The target is a DUF4926 domain-containing protein from Spirochaetia.

Target sequence: MALQPGDEKTLNRPTFLHEGVFVIQGTLVRVVEVADGGDEVVVEYTDKEGFPHYIKGIRPEELK

Starting antibody Fv, numbered sequentially along each chain: VH: QVQLVESGAEVKKPGSSVKVSCKASGGTFSRYPYSWVRQAPGRGLEWMGRFIPVIDTANYAQNFPGRVTITADKSTSTVYMELRSLTSDDTAVYYCARRRSRRSGVVWGQGTMVTVSS VL: AIRMTQSPSTLSASVGDRVTITCRASQTIGNFLAWYQQKPGKAPKLLIYDATNLQSGVPSRFSGSGSGTEFTLTISSLQPDDFATYYCQQILSSFILTFGQGTRLEIK

In silico complex, binder last:
């Protein structure tokens, strides 16, 4: 149940723009950092060009 | 083109710690994560963890619980791996590795032999 | 964590043989798989990236196939320089590098 770094999840958030790149709803992301208390995580999203992006402030309920 | 140069071979006693360095040169330090991978004699490759410069965070493999610390010094473009509570099972060559680019594979350091013996 | 399983663990073959090494992932990894060759005392050498793409400088007798969970490395006509240990590696975009246990290719 608790998220751990390394977990692979689907991002359940409507498509949004992050640092000039669209992050499509349902895309696969990897948890890379869990905030103290477990209320936020940082996820890693790799775009079509192979460049990793790090999206902060993701809530656990946004990951499936 | 990025090159990874590791520190020299080490001989350690059981119960001690080892800290291996990996200096990146010839490219930018911060674009991709840096992994540590080890290989015991006659055995396969084992991922230990990585450092992610963009967010200044390390991730670790589950099979080294609490024994590995991976850090970096951005000012010297150097990543470090420290393995604590050494046993003879930790005798291995330790490699650092980083993805070269999207379409190329991984750049490897030359490897650091760590021998743990009494 | 994604586990990578190679088969066989050891393969004996003669010069000129066609050999096939298989790698299976515990969950789908798309085409995010690489093949490496390693000789004693040296770092692994990349052969195939993105499951099927031949790295520059690698002889054309090497090829990769597969996607999802099952992948194959083929050497069409084995040469003396090809006796080595081969590893598959999943590299989902995150660079958590998970390797198969290796396949040692020996002279028969």
């Amino acid at each position: 149940m608790a998220l751990q770094p390394g977990d692979e999840k689907t991002l359940n958030r409507p498509t949004f723009l992050h640092e000039g790149v669209f992050v499509i709803q349902g895309t696969l992301v990897r948890v890379v950092e869990v905030a103290d208390g477990g209320d936020e995580v940082v996820v890693e999203y790799t775009d079509k060009e192979g460049f990793p992006h790090y999206i902060k402030g993701i809530r656990p309920e946004e990951l499936k | 083109q990025v090159q990874l140069v590791e520190s020299g071979a080490e001989v350690k006693k059981p119960g001690s710690s080892v800290k291996v360095s990996c200096k990146a040169s010839g490219g930018t330090f911060s674009r991709y994560p840096y992994s540590w991978v080890r290989q015991a004699p006659g055995r396969g490759l084992e991922w230990m963890g990585r450092f992610i410069p963009v967010i200044d965070t390390a991730n670790y493999a589950q099979n080294f619980p609490g024994r590995v610390t991976i850090t970096a010094d951005k000012s010297t473009s150097t990543v470090y791996m420290e393995l604590r509570s050494l046993t003879s099972d930790d005798t291995a060559v330790y490699y650092c590795a980083r993805r070269r680019s999207r379409r190329s594979g991984v750049v490897w350091g030359q490897g650091t032999m760590v021998t743990v013996s009494s | 964590a994604i586990r990578m399983t190679q088969s066989p663990s050891t393969l004996s073959a003669s010069v000129g043989d066609r050999v096939t090494i298989t790698c299976r992932a515990s969950q789908t990894i798309g085409n995010f798989l690489a093949w490496y060759q390693q000789k004693p005392g040296k770092a692994p050498k990349l052969l195939i990236y993105d499951a099927t793409n031949l790295q520059s400088g690698v002889p054309s007798r090497f090829s990769g196939s597969g996607s999802g969970t099952e992948f194959t490395l083929t050497i069409s006509s084995l040469q003396p320089d090809d006796f080595a240990t081969y590893y598959c590696q999943q590299i989902l975009s995150s660079f958590i590098l998970t390797f198969g246990q290796g396949t040692r290719l020996e002279i028969k």

All structures and effects on binding described here come from computation, not from experiment.

The first design has aspartate in place of VH Arg100 and serine in place of VL Asn53, and it is expected to be a stronger binder than the start. Neither old residue holds a steady contact, nor does the serine, while the aspartate only grazes target Phe51 and Pro52. The neighbors shift more: VH Ser101 now packs against target Gly50 and Phe51, and VH Arg102 trades target Glu49 for a backbone hydrogen bond with Gly50, although VH Arg31 leaves Phe51. Reducing the positive charge of the arginine-rich CDR-H3 may help it settle. Both replacements are kept.

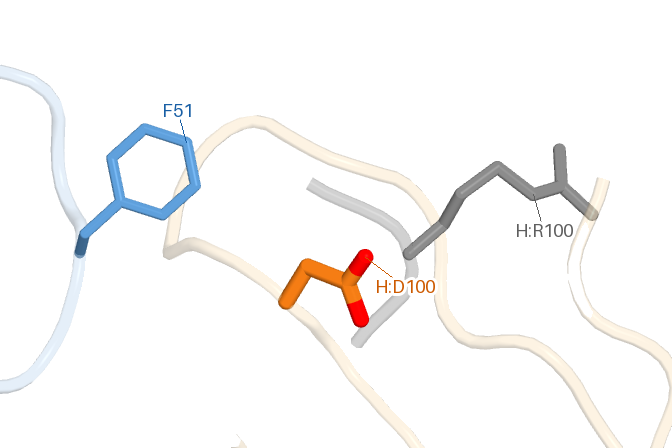
Aspartate in place of VH Arg100 near target Phe51, with the old binder laid onto the new pose; old side chains are gray, new ones orange and target residues blue. In every panel, a dashed line is a polar contact in that particular model; only those that persist from model to model count as bonds in the text.

With valine in place of VH Arg31, phenylalanine in place of VH Pro33 and tryptophan in place of VH Asp100, predicted affinity is far lower than for the best design so far. The original residues touch the target only lightly, and the variant cannot be placed reliably. The two large rings may crowd the loops.

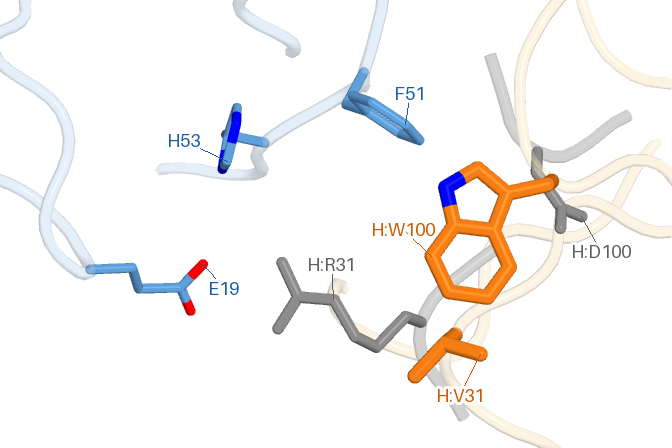
Tryptophan at VH 100 and valine at VH 31, laid onto the earlier pose, with target Glu19, Phe51 and His53.

Tyrosine in place of VH Asp100, leucine in place of VH Ser101 and tryptophan in place of VL Phe95 are together computed to be strongly unfavorable. The tryptophan keeps phenylalanine's contacts with target Pro5, Gly6, Arg30 and Val32. However, the tyrosine finds no steady partner, the leucine just brushes target Phe51, and VH Arg102 loses its hold on target Gly50. Bulkier side chains may keep CDR-H3 from approaching this target loop.

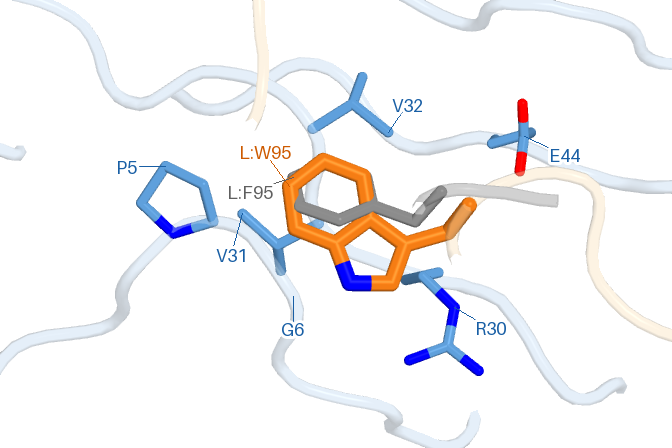
Tryptophan in place of VL Phe95, with target Pro5, Gly6, Arg30, Val31, Val32 and Glu44.

Lysine in place of VH Pro33, on its own, is expected to give a much weaker binder, and no dependable pose emerges. The proline makes only marginal contact with target Pro52 and Tyr54, so its value may lie in a compact ring that shapes CDR-H1.

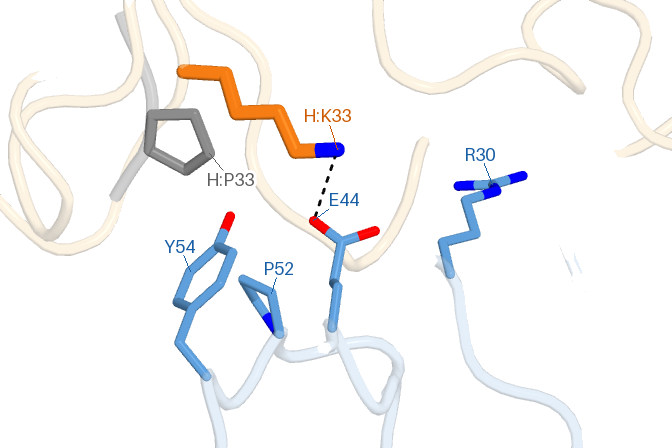
Lysine in place of VH Pro33, with target Arg30, Glu44, Pro52 and Tyr54.

Predicted affinity is also far lower with valine in place of VH Pro33, tyrosine in place of VH Ser101 and alanine in place of VL Phe95. The pose is too uncertain to interpret. The design gives up the proline, the small serine against target Gly50 and Phe51, and the ring covering target Pro5, Gly6, Arg30 and Val32; any of these could matter.

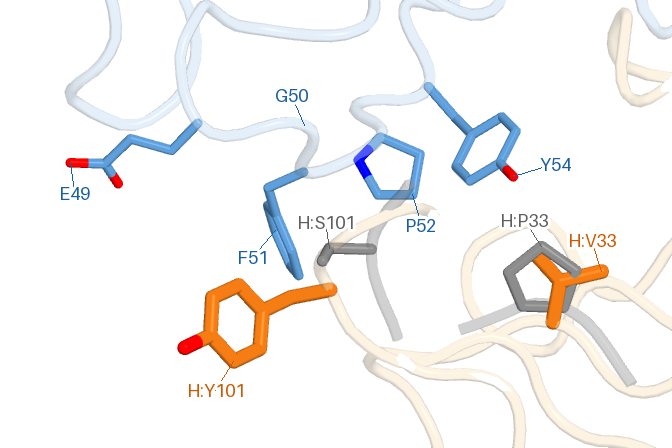
Tyrosine at VH 101 and valine at VH 33, with target Glu49, Gly50, Phe51, Pro52 and Tyr54.

Isoleucine in place of VH Thr57, asparagine in place of VL Ser93 and threonine in place of VL Ser94 are computed to be favorable. In CDR-H2, the isoleucine gives up a hydrogen bond to target Glu33 but packs against Val32, Glu33 and Val42, a largely nonpolar strand surface. In CDR-L3, the asparagine packs and hydrogen-bonds with target Arg30, which serine hardly reaches, and the threonine preserves a hydrogen bond to target Glu44. The gains apparently outweigh lost packing by VH Tyr32 and Ile55. All three replacements carry forward in the best design so far.

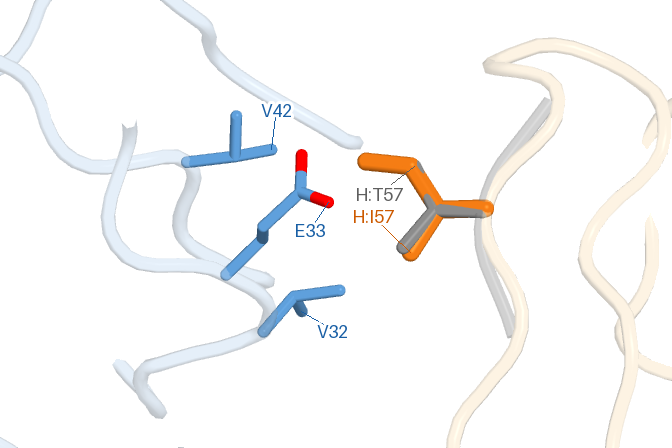
Isoleucine in place of VH Thr57, with target Val32, Glu33 and Val42.

A design with leucine in place of VH Ile57 and serine in place of VH Asn59 is expected to be a weaker binder. Leucine, branched differently, keeps target Glu33 and Val42 but misses Val32, and the shorter serine loses asparagine's hydrogen bond to the Val32 backbone. The salt bridge between VH Arg50 and target Glu44 also goes, and new contacts with target Tyr54 and Arg30 do not seem to compensate.

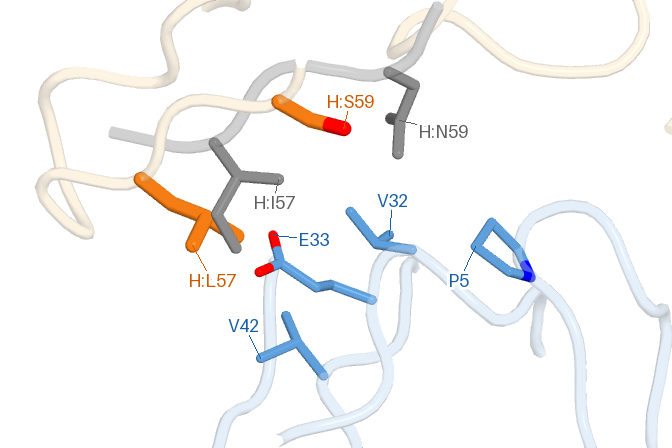
Leucine at VH 57 and serine at VH 59, with target Pro5, Val32, Glu33 and Val42.

Threonine in place of VH Tyr32, tyrosine in place of VL Asn93 and asparagine in place of VL Thr94 lower the predicted affinity. Position 32 loses its faint contacts. The new tyrosine lies against target Arg30 without hydrogen-bonding to it, while the asparagine at 94 makes a backbone hydrogen bond with target Glu44 and packs on Pro52. VH Ile57 also slips off target Val32, which may add to the cost.

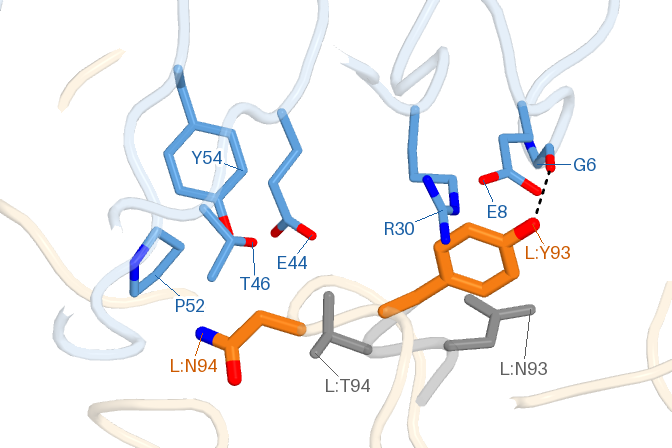
Tyrosine at VL 93 and asparagine at VL 94, with target Gly6, Glu8, Arg30, Glu44, Thr46, Pro52 and Tyr54.

The combination of leucine in place of VH Pro33, alanine in place of VL Asn93 and leucine in place of VL Phe95 is computed to be highly unfavorable, leaving no credible pose. Alanine cannot supply the side-chain hydrogen bond to target Arg30, and leucine lacks the flat ring that rests on target Pro5, Gly6 and Arg30. Losing the proline might be enough by itself.

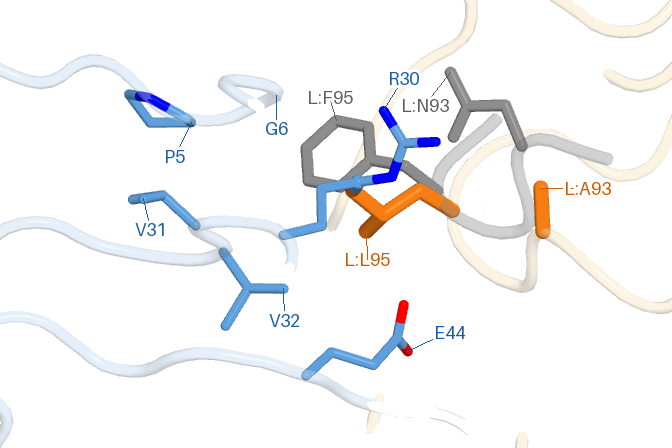
Leucine at VL 95 and alanine at VL 93, with target Pro5, Gly6, Arg30, Val31, Val32 and Glu44.

With methionine in place of VH Tyr32 and tyrosine in place of VL Phe95, the antibody is expected to be a weaker binder. Methionine packs more fully on target Phe51 and Pro52, and VH Arg31 gains a salt bridge to target Glu19. Yet the new tyrosine loses target Pro5, VH Ile57 leaves target Val32 and Val42, and VH Ser101 leaves target Gly50. Local gains appear to cost fit elsewhere.

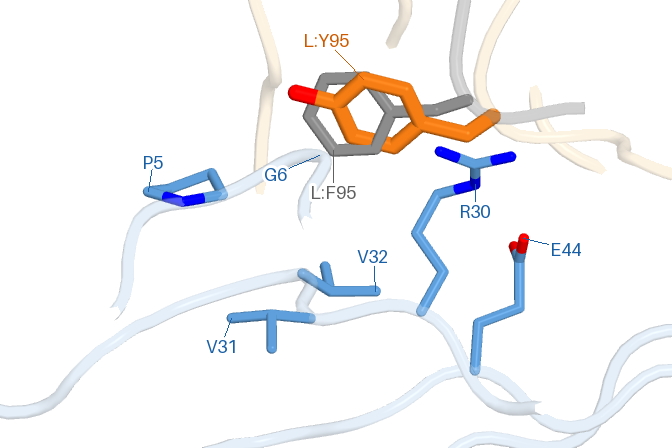
Tyrosine in place of VL Phe95, with target Pro5, Gly6, Arg30, Val31, Val32 and Glu44.

Predicted affinity is higher with valine in place of VH Ile55. Both residues pack against target Tyr54 and Lys56, so the contacts do not explain the difference; a side chain one carbon smaller may simply fit more easily. This becomes the best design so far.

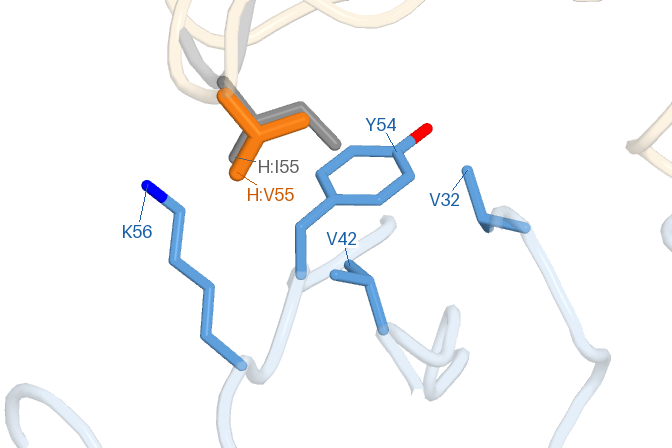
Valine in place of VH Ile55, with target Val32, Val42, Tyr54 and Lys56.

Histidine in place of VH Tyr32 with glycine in place of VH Asn59 is computed to be unfavorable. Histidine makes no lasting contact, and glycine loses the hydrogen bond to the backbone of target Val32. Despite added contacts with target Tyr54 and Val32, the VH Arg50 salt bridge and the VL Asn93 hydrogen bond disappear. That salt bridge is also lost with serine at 59, suggesting that the asparagine helps align the interface.

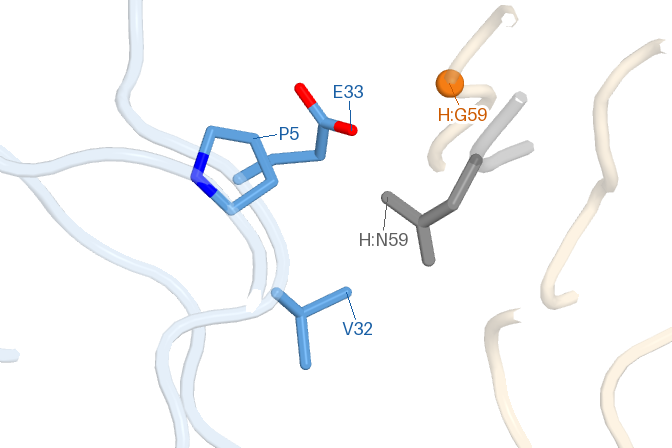
Glycine in place of VH Asn59, with target Pro5, Val32 and Glu33.

Isoleucine in place of VH Val54, threonine in place of VH Val55 and tyrosine in place of VH Arg102 are expected to make a far weaker binder, whose placement is uncertain. Threonine brings a hydroxyl to where valine packs on target Tyr54 and Lys56. Tyrosine could in principle keep arginine's backbone bond to target Gly50, but its rigid ring may fit poorly beside target Thr46.

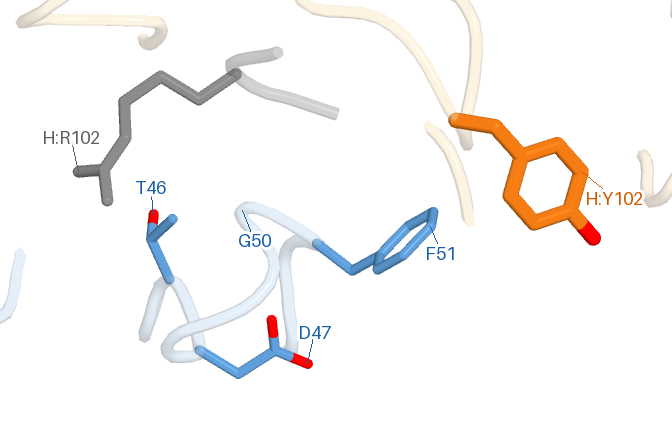
Tyrosine in place of VH Arg102, laid onto the earlier pose, with target Thr46, Asp47, Gly50 and Phe51.

With valine in place of VH Pro33 and aspartate in place of VL Asn93, predicted affinity is much lower. The local contacts look attractive: valine packs on target Tyr54, and aspartate forms a salt bridge with target Arg30. But VH Ser101 loses its packing on target Gly50, and VH Arg102 its backbone bond there. Replacing the proline may disturb the neighboring CDR-H3, though the aspartate could also contribute.

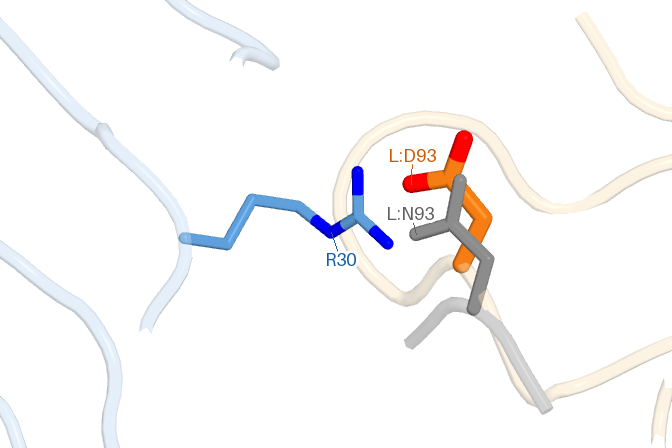
Aspartate in place of VL Asn93, with target Arg30.

Asparagine in place of VH Asp100 and proline in place of VL Asn93 are computed to be very unfavorable. Position 100 loses its charge but still skims target Phe51 and Pro52. Proline loses the hydrogen bond and most of the contact with target Arg30, and VL Phe95 leaves that arginine too, perhaps because proline reshapes CDR-L3.

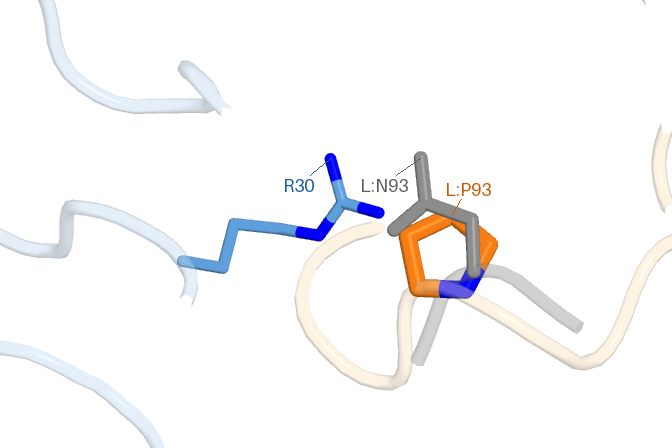
Proline in place of VL Asn93, with target Arg30.

The best design overall carries VH Val55, Ile57 and Asp100 with VL Ser53, Asn93 and Thr94. It has a confidently modelled interface and is expected to be a much stronger binder than the start.

Final sequence: VH: QVQLVESGAEVKKPGSSVKVSCKASGGTFSRYPYSWVRQAPGRGLEWMGRFIPVVDIANYAQNFPGRVTITADKSTSTVYMELRSLTSDDTAVYYCARRDSRRSGVVWGQGTMVTVSS VL: AIRMTQSPSTLSASVGDRVTITCRASQTIGNFLAWYQQKPGKAPKLLIYDATSLQSGVPSRFSGSGSGTEFTLTISSLQPDDFATYYCQQILNTFILTFGQGTRLEIK

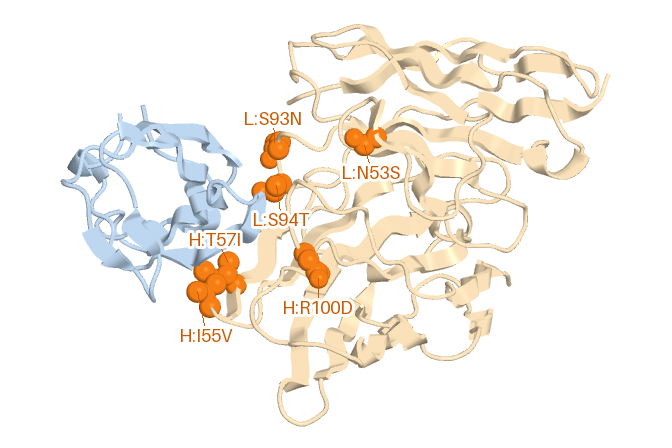
The final complex, with the target pale blue, the binder pale orange and side chains that differ from the start as orange spheres.

On this target, the predictions favor compact, branched nonpolar side chains in CDR-H2: VH Ile57 on target Val32, Glu33 and Val42, and VH Ile52 and Val55 on target Tyr54. They favor polar partners nearby, with VH Asn59 bonding to the target's Val32 backbone and both VH Arg50 and VL Thr94 engaging target Glu44. Target Arg30 is best served by the amide of VL Asn93 and the ring of VL Phe95, which also covers target Pro5 and Gly6. Around target Gly50 and Phe51, the preferred CDR-H3 has aspartate at VH 100, a small serine at 101 and a backbone hydrogen bond from Arg102.

The predictions argue against replacing VH Pro33, placing bulky residues at VH 100 and 101, shortening VH Asn59, and gaining one contact at the expense of established ones. Most of these preferences rest on combined replacements; only the benefit of valine at VH 55 and the cost of lysine at VH 33 are seen in isolation.